# Editing a nanobody against the molybdopterin synthase sulfur carrier subunit

The target is the molybdopterin synthase sulfur carrier subunit from Pseudomonadota: MAKVVFTSGFARRYTGGVREFEVEAKNLRGVLKAMDALFPGLGAHLEEETTVAINGEYHETGYFQPVPPGAEVFFIPRIEGG

The starting binder is a 124-residue nanobody (VHH): QVQLQESGGGLVQAGGSLRLSCAASGRTDSIKGMGWFRQAPGKEREFVAAITLDVPVKYDADSVKGRFAISRDNAKNTVYLQMNSLKPEDTAVYYCAASDSTAYLNLAERYDYWGQGTQVTVSS

The two are predicted to dock like this:
């Protein structure tokens, strides 16, 4: 299983304040599907509003990036200027 | 028609451990998620932990993070809550709940079936 982590602000907006999840998934797409099943619409928000760090390496959210067993998958909001 | 029966509650000293069980019976084939909630006297019922039953996803409240772990035994339609490093503030009635959906399992109103609760008392 992988550990999925959100920032506090993102969690307050979309997951009722829950920041950490344990998810069975083999790649980033599987993580997005799992999160969307828990919180309908969250998959799109993750793709559109975040970048992702998998064990500290940054990737575009939404790619078929492998998620090794036990990986930490940290979604970080992209803050666009106003 | 789903019936939920909690067990494993009791009195334990601070720092101790308990394992709660919730056995589901009846028409359990529609259940997609299960969770644990708790209610201390004079407080609102609060979310503790949840798990989805098909492809496992699990999560828990910050107040129990790293101390409690939810798990399941699909062969027996049972979910468990392993409670370690117990504190007096964990004292509450613990309720098992089941939903026919995976969505928003941290919200009590999303659950269709509830157990009667089991008392957990943590003494200092």
């Amino acid at each position: 299983m992988a550990k999925v982590v959100f920032t506090s602000g993102f969690a307050r907006r979309y997951t009722g304040g829950v920041r950490e999840f344990e998810v069975e998934a083999k790649n980033l797409r599987g993580v997005l599907k799992a999160m969307d099943a828990l919180f309908p619409g969250l998959g799109a928000h993750l793709e559109e509003e975040t970048t992702v760090a998998i064990n500290g390496e940054y990737h575009e959210t939404g790619y078929f990036q492998p998620v090794p067993p036990g990986a930490e998958v940290f979604f970080i909001p992209r803050i666009e200027g106003g | 028609q789903v019936q939920l029966q909690e067990s494993g509650g009791g009195l334990v000293q601070a720092g101790g451990s308990l394992r709660l069980s919730c056995a589901a019976s009846g028409r359990t084939d529609s259940i997609k998620g299960m969770g644990w909630f708790r209610q201390a006297p004079g407080k609102e019922r609060e979310f503790v932990a949840a798990i989805t039953l098909d492809v496992p996803v699990k999560y828990d409240a910050d107040s129990v993070k790293g101390r409690f772990a939810i798990s399941r035994d699909n062969a027996k339609n049972t979910v468990y809550l392993q409670m370690n490093s117990l504190k007096p503030e964990d004292t509450a009635v613990y309720y098992c709940a089941a939903s026919d959906s995976t969505a928003y399992l941290n919200l009590a109103e999303r659950y269709d079936y509830w157990g009667q609760g089991t008392q957990v008392t943590v003494s200092s």

The site spans the target's strand E20 to V23, helix residues including A37 and L38, and neighboring loops. The binder's CDR2 lies along the strand, making backbone hydrogen bonds with target E22 and E24, while CDR3 meets the end of the helix and target F39 and P40. Numbering is sequential along each chain and follows no antibody scheme. Every structure and binding outcome here is computed rather than measured.

## Round 1: Y104F

Y104F, in CDR3, is disfavored by the calculation relative to the starting design. Phenylalanine keeps the backbone hydrogen bond with target L38 and still rests against F39 and P40, but binder Y59 and N106 lose contact with target F39. The hydroxyl may therefore help position the surrounding residues.

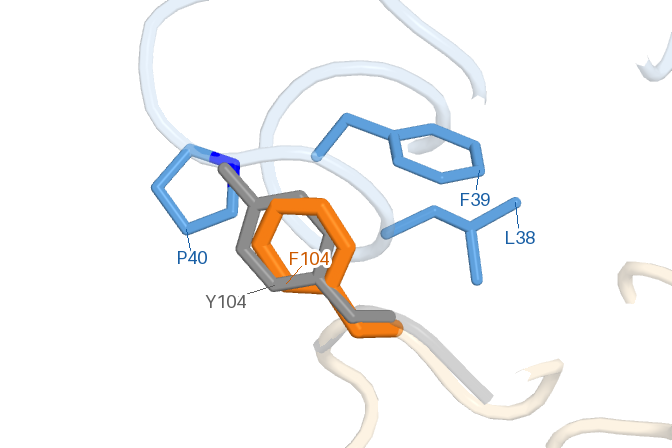
Y104F beside target L38, F39 and P40, with the old side chain gray, the new one orange and target residues blue. Here and below, any dashes link polar atoms that lie close in one sampled model; the text goes by what most predictions agree on, which may be fewer bonds.

## Round 2: K58N

With K58N, in CDR2, the binder is far less likely to bind, by the model. Lysine lies against target M1 and E22 and pairs with the E22 backbone. The variant cannot be placed reliably, so no contacts are available to explain the loss.

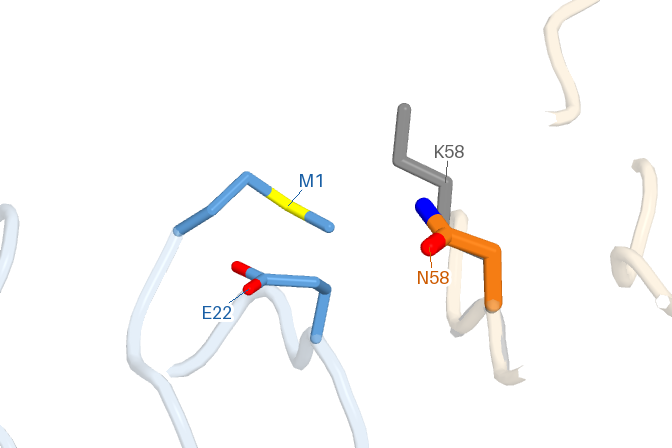
K58N beside target M1 and E22.

## Round 3: Y59G

The calculation strongly disfavors Y59G, also in CDR2. Tyrosine covers a hydrophobic patch formed by target V18, F21, L38 and F39, whereas the glycine variant has no dependable binding orientation. Removing the ring probably leaves that patch uncovered.

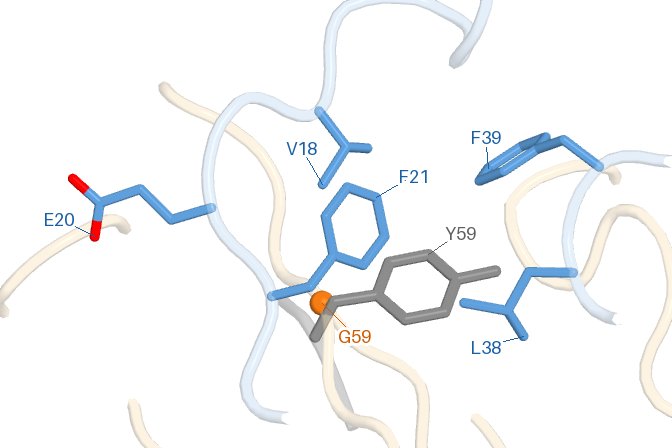
Y59G with target V18, F21, L38 and F39.

## Round 4: V55R

The CDR2 variant V55R is predicted to bind more weakly. Like valine, arginine only grazes target E24, forming no salt bridge despite the opposite charge. Elsewhere, binder Y59 and N106 lose contact with target F39, and N106 loses its hydrogen bond to target T15.

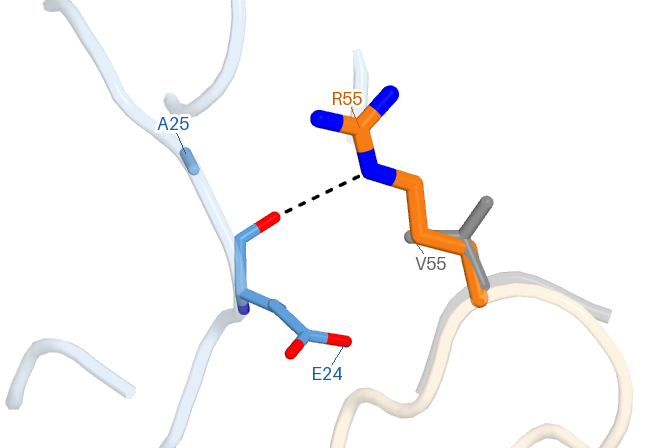
V55R near target E24 and A25.

## Round 5: K58R and Y104N

Together, K58R and Y104N are disfavored by the calculation. Arginine adds a salt bridge with target E22. Asparagine keeps the backbone bond to target L38 but no longer reaches P40, and binder V57 trades target L38 for F21. This round alone cannot separate the edits.

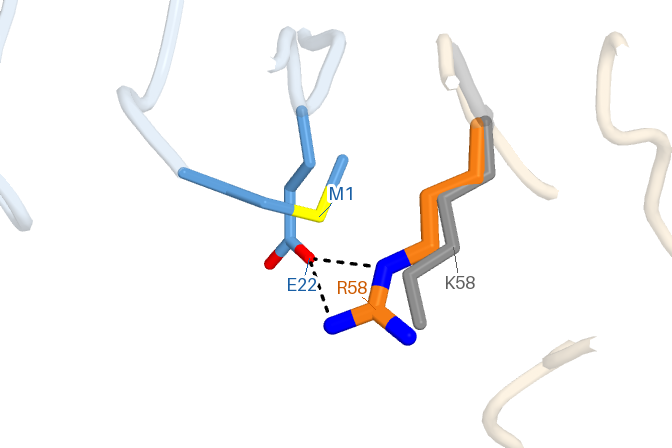
K58R beside target M1 and E22.

## Round 6: K58R

K58R alone is predicted to tighten binding and enters the working design. Arginine retains lysine's contacts and adds the salt bridge with target E22, although binder N106 loses its hold on target T15 and F39. The bridge may give arginine its edge over lysine without being a requirement. The comparison also points to Y104N as the liability in round 5.

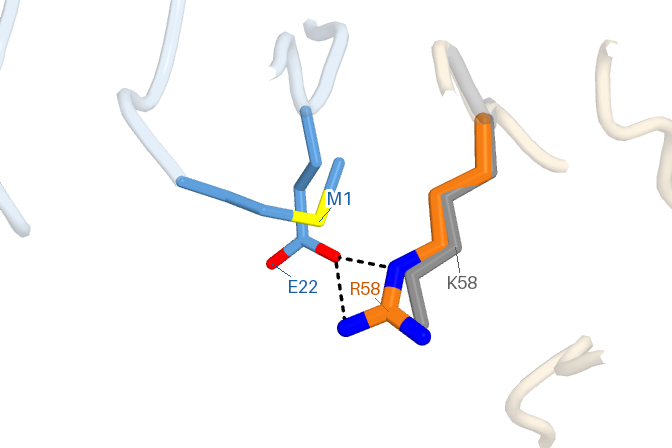
K58R with target M1 and E22.

## Round 7: V57N and R58I

Combining V57N and R58I makes binding far less likely, by the model. In the working design, V57 sits against target V23 and L38, and R58 pairs with target E22; the variant has no reliable placement. Polar asparagine may suit that hydrophobic surface poorly, but neither edit is isolated.

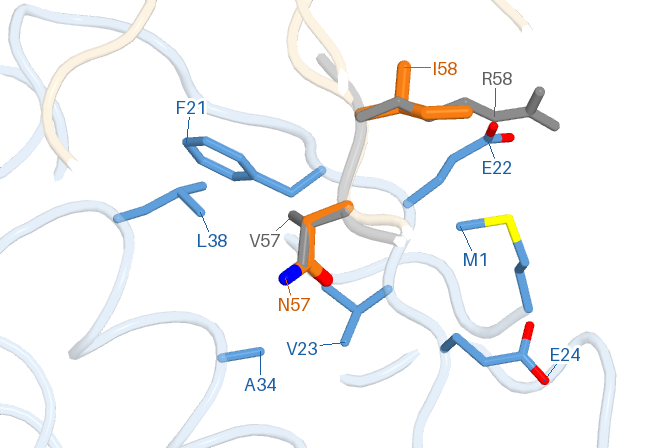
V57N and R58I laid onto the earlier design's pose, near target M1, E22, V23 and L38.

## Round 8: R58G and T102W

R58G with the CDR3 edit T102W is strongly disfavored. The pair removes the side chains that form the salt bridge to target E22 and a hydrogen bond to the target A37 backbone, and no trustworthy complex emerges. Glycine's flexibility, tryptophan's bulk or both could be responsible.

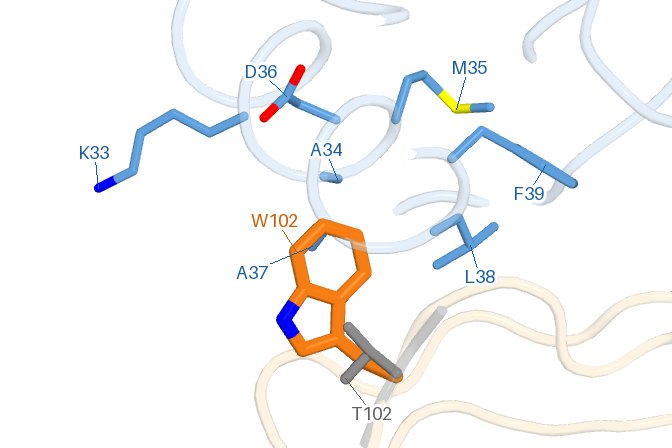
T102W laid onto the earlier design's pose, beside target K33 through F39.

## Round 9: P56I

The calculation favors P56I, in CDR2, and the edit is carried forward. Isoleucine preserves proline's contact and backbone pairing with target E24, gains further hydrogen bonding to it, and reaches target M1. Unlike proline, it has a backbone NH to donate, which may help alongside its larger nonpolar side chain.

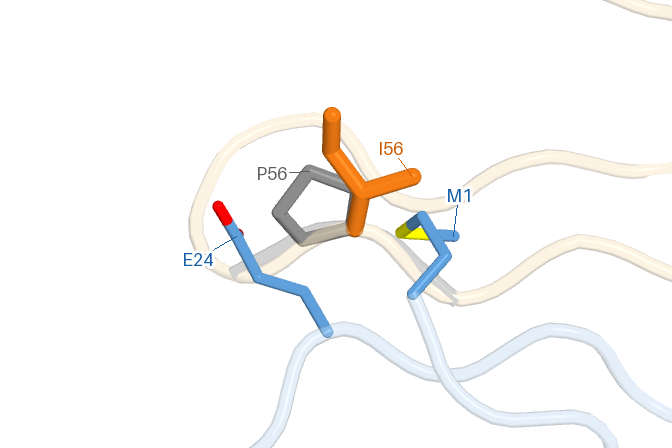
P56I with target M1 and E24.

## Round 10: R58Q

The R58Q variant is predicted to bind much more weakly than the working design. Glutamine keeps the backbone bond with target E22 and touches M1, but the salt bridge disappears, as does the contact between binder V55 and target E24. These changes need not account for so large a drop.

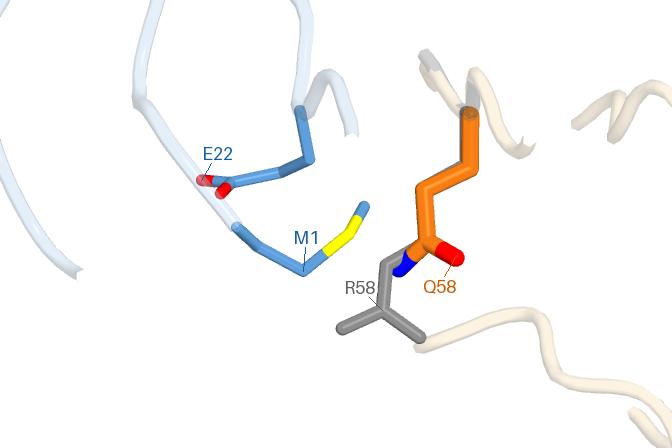
R58Q next to target M1 and E22.

## Round 11: Y59S and T102K

With Y59S and T102K, binding is far less likely, by the model. Serine reaches only F21 of the target's hydrophobic patch. Lysine loses threonine's hydrogen bond to target A37 and merely brushes the helix. Loss of the ring is a plausible cause, given round 3, though lysine may contribute.

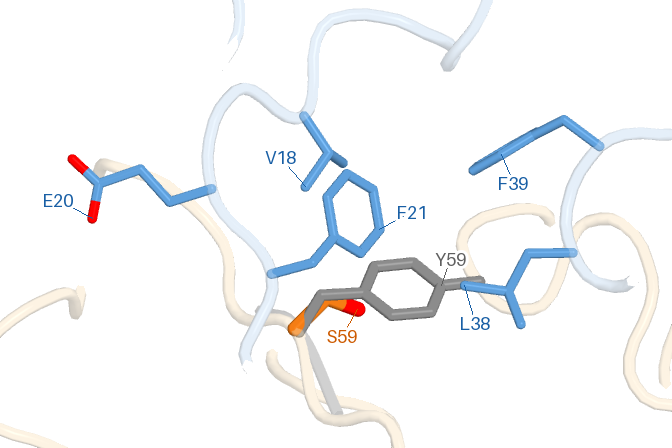
Y59S with target V18, F21, L38 and F39.

## Round 12: V55P and T102V

V55P and T102V together are favored by the calculation, and both join the working design. Position 55 shifts from target E24 to the helix residues A34 and A37. Valine at 102 stays against target A37 without threonine's hydrogen bond, and binder I56 loses its added bond to target E24. Compact nonpolar side chains plausibly suit these alanines, but neither edit can be credited alone.

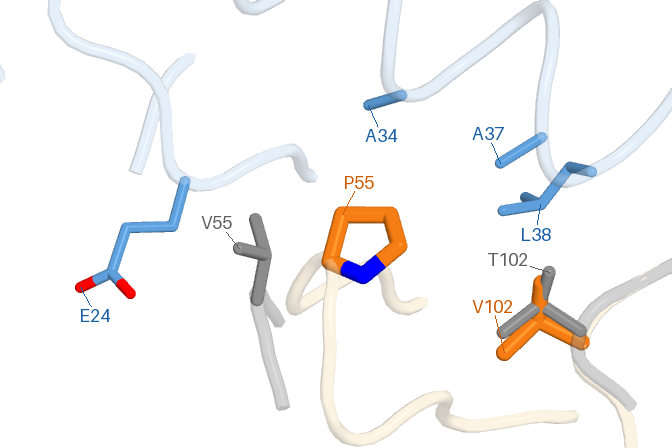
V55P and T102V with target E24, A34, A37 and L38.

## Round 13: Y59R

Predicted binding is much weaker with Y59R. Arginine touches target V18, F21 and L38 just as tyrosine does, so the contacts alone do not explain the result. Placing a charge against this hydrophobic patch is probably costly.

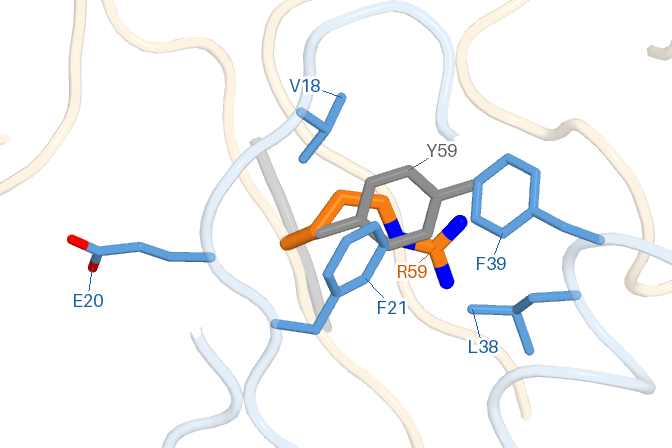
Y59R beside target V18, F21 and L38.

## Round 14: Y104V and N106S

The CDR3 pair Y104V and N106S is disfavored. Valine keeps the backbone bond with target L38 but loses P40, and serine gives up asparagine's faint contacts. Binder P55 also leaves the helix, while binder D54 approaches the like-charged target E24. The share of each edit is unresolved.

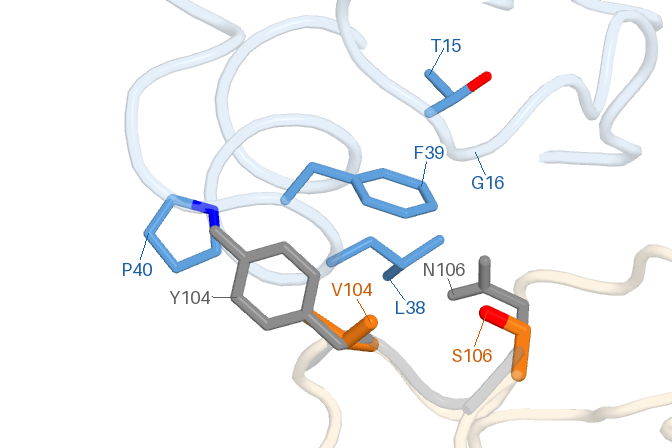
Y104V and N106S with target T15, G16, L38, F39 and P40.

## Round 15: Y59Q

By the model, Y59Q makes the design less likely to bind. Glutamine retains contact with target F21 but not V18 or L38, again suggesting that the patch prefers an aromatic ring. The contacts do not explain why the penalty is smaller than with arginine.

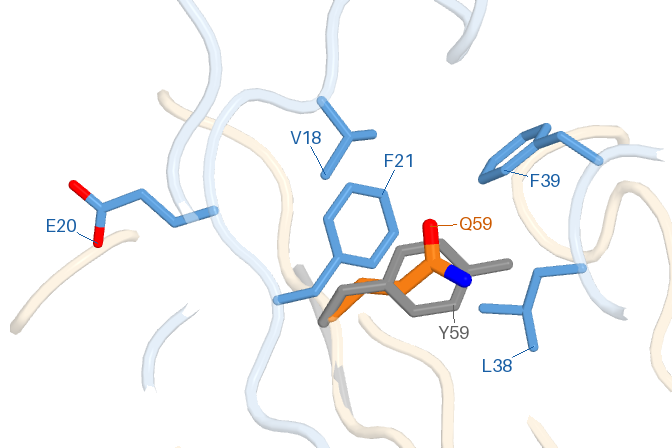
Y59Q near target V18, F21 and L38.

## Round 16: R58S

R58S leaves predicted binding about the same, and the working design keeps arginine. Serine holds the backbone bond with target E22 but loses the salt bridge and the M1 contact, while binder P55 gains contact with target L38. The bridge thus appears dispensable in this design. Why serine is tolerated when asparagine and glutamine are not in earlier designs remains unclear.

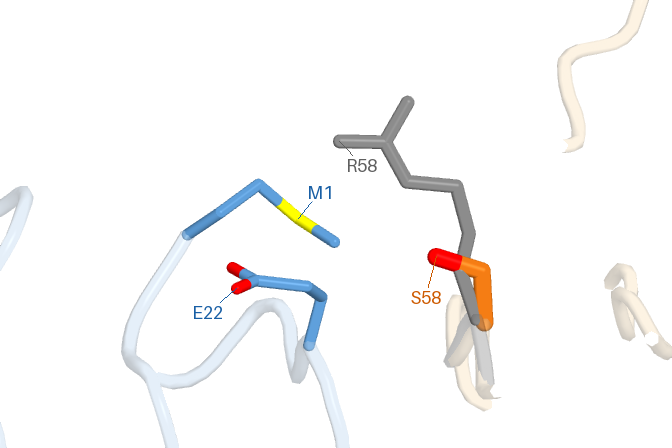
R58S with target M1 and E22.

## Round 17: N106W

The calculation disfavors N106W. Asparagine only skims target T15, G16 and F39, whereas tryptophan settles against G16 and F39. Binder T52 gains contact with target L38, but the binder's framework residue K65 loses a salt bridge with target E20. The bulky ring may gain local contact at the expense of the wider fit.

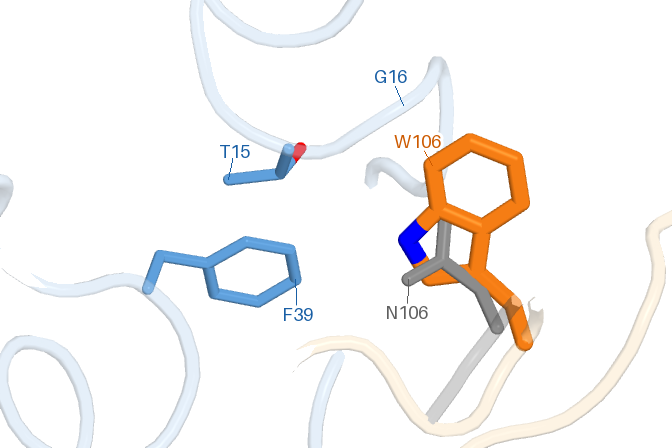
N106W beside target T15, G16 and F39.

## Round 18: Y59V

The Y59V variant is predicted to bind far more weakly. Valine still meets target V18 and F21 but falls short of L38. Hydrophobic character alone seems insufficient without the reach and flat face of tyrosine.

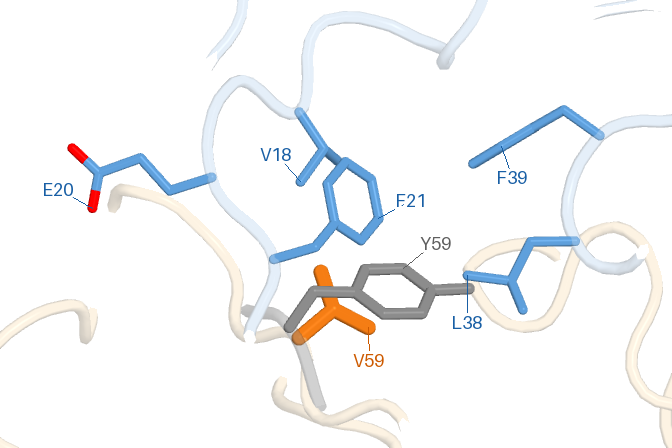
Y59V with target V18, F21 and L38.

## The final design

The best design carries V55P, P56I, K58R and T102V: QVQLQESGGGLVQAGGSLRLSCAASGRTDSIKGMGWFRQAPGKEREFVAAITLDPIVRYDADSVKGRFAISRDNAKNTVYLQMNSLKPEDTAVYYCAASDSVAYLNLAERYDYWGQGTQVTVSS

The calculation strongly favors it over the starting design, and its interface is predicted with confidence.

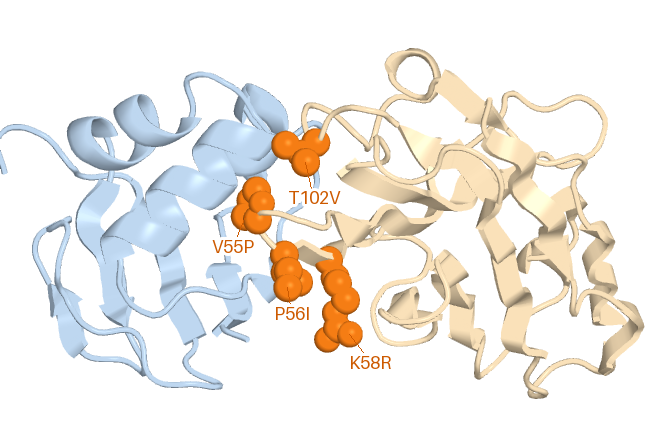
The final complex, with the target pale blue, the binder pale orange and side chains that differ from the start as orange spheres.

## What this target wants from a binder

The predictions favor a binder whose positions 56, 58 and 104 make backbone hydrogen bonds with target E24, E22 and L38, respectively, with nonpolar side chains around them. Tyrosine is preferred over every replacement tried at binder 59, covering target V18, F21 and L38, and at binder 104, against target F39 and P40.

Among the other binder positions, isoleucine is favored over proline at 56, and arginine over lysine at 58, although serine does about as well there in the final design. Proline at 55 and valine at 102 are favored as a pair against the target helix, and valine at 57 supplies hydrophobic contact between strand and helix.

The predictions argue against small, polar or charged replacements for binder Y59, asparagine or glutamine at 58, arginine at 55, tryptophan at 106, and even removing the hydroxyl from Y104.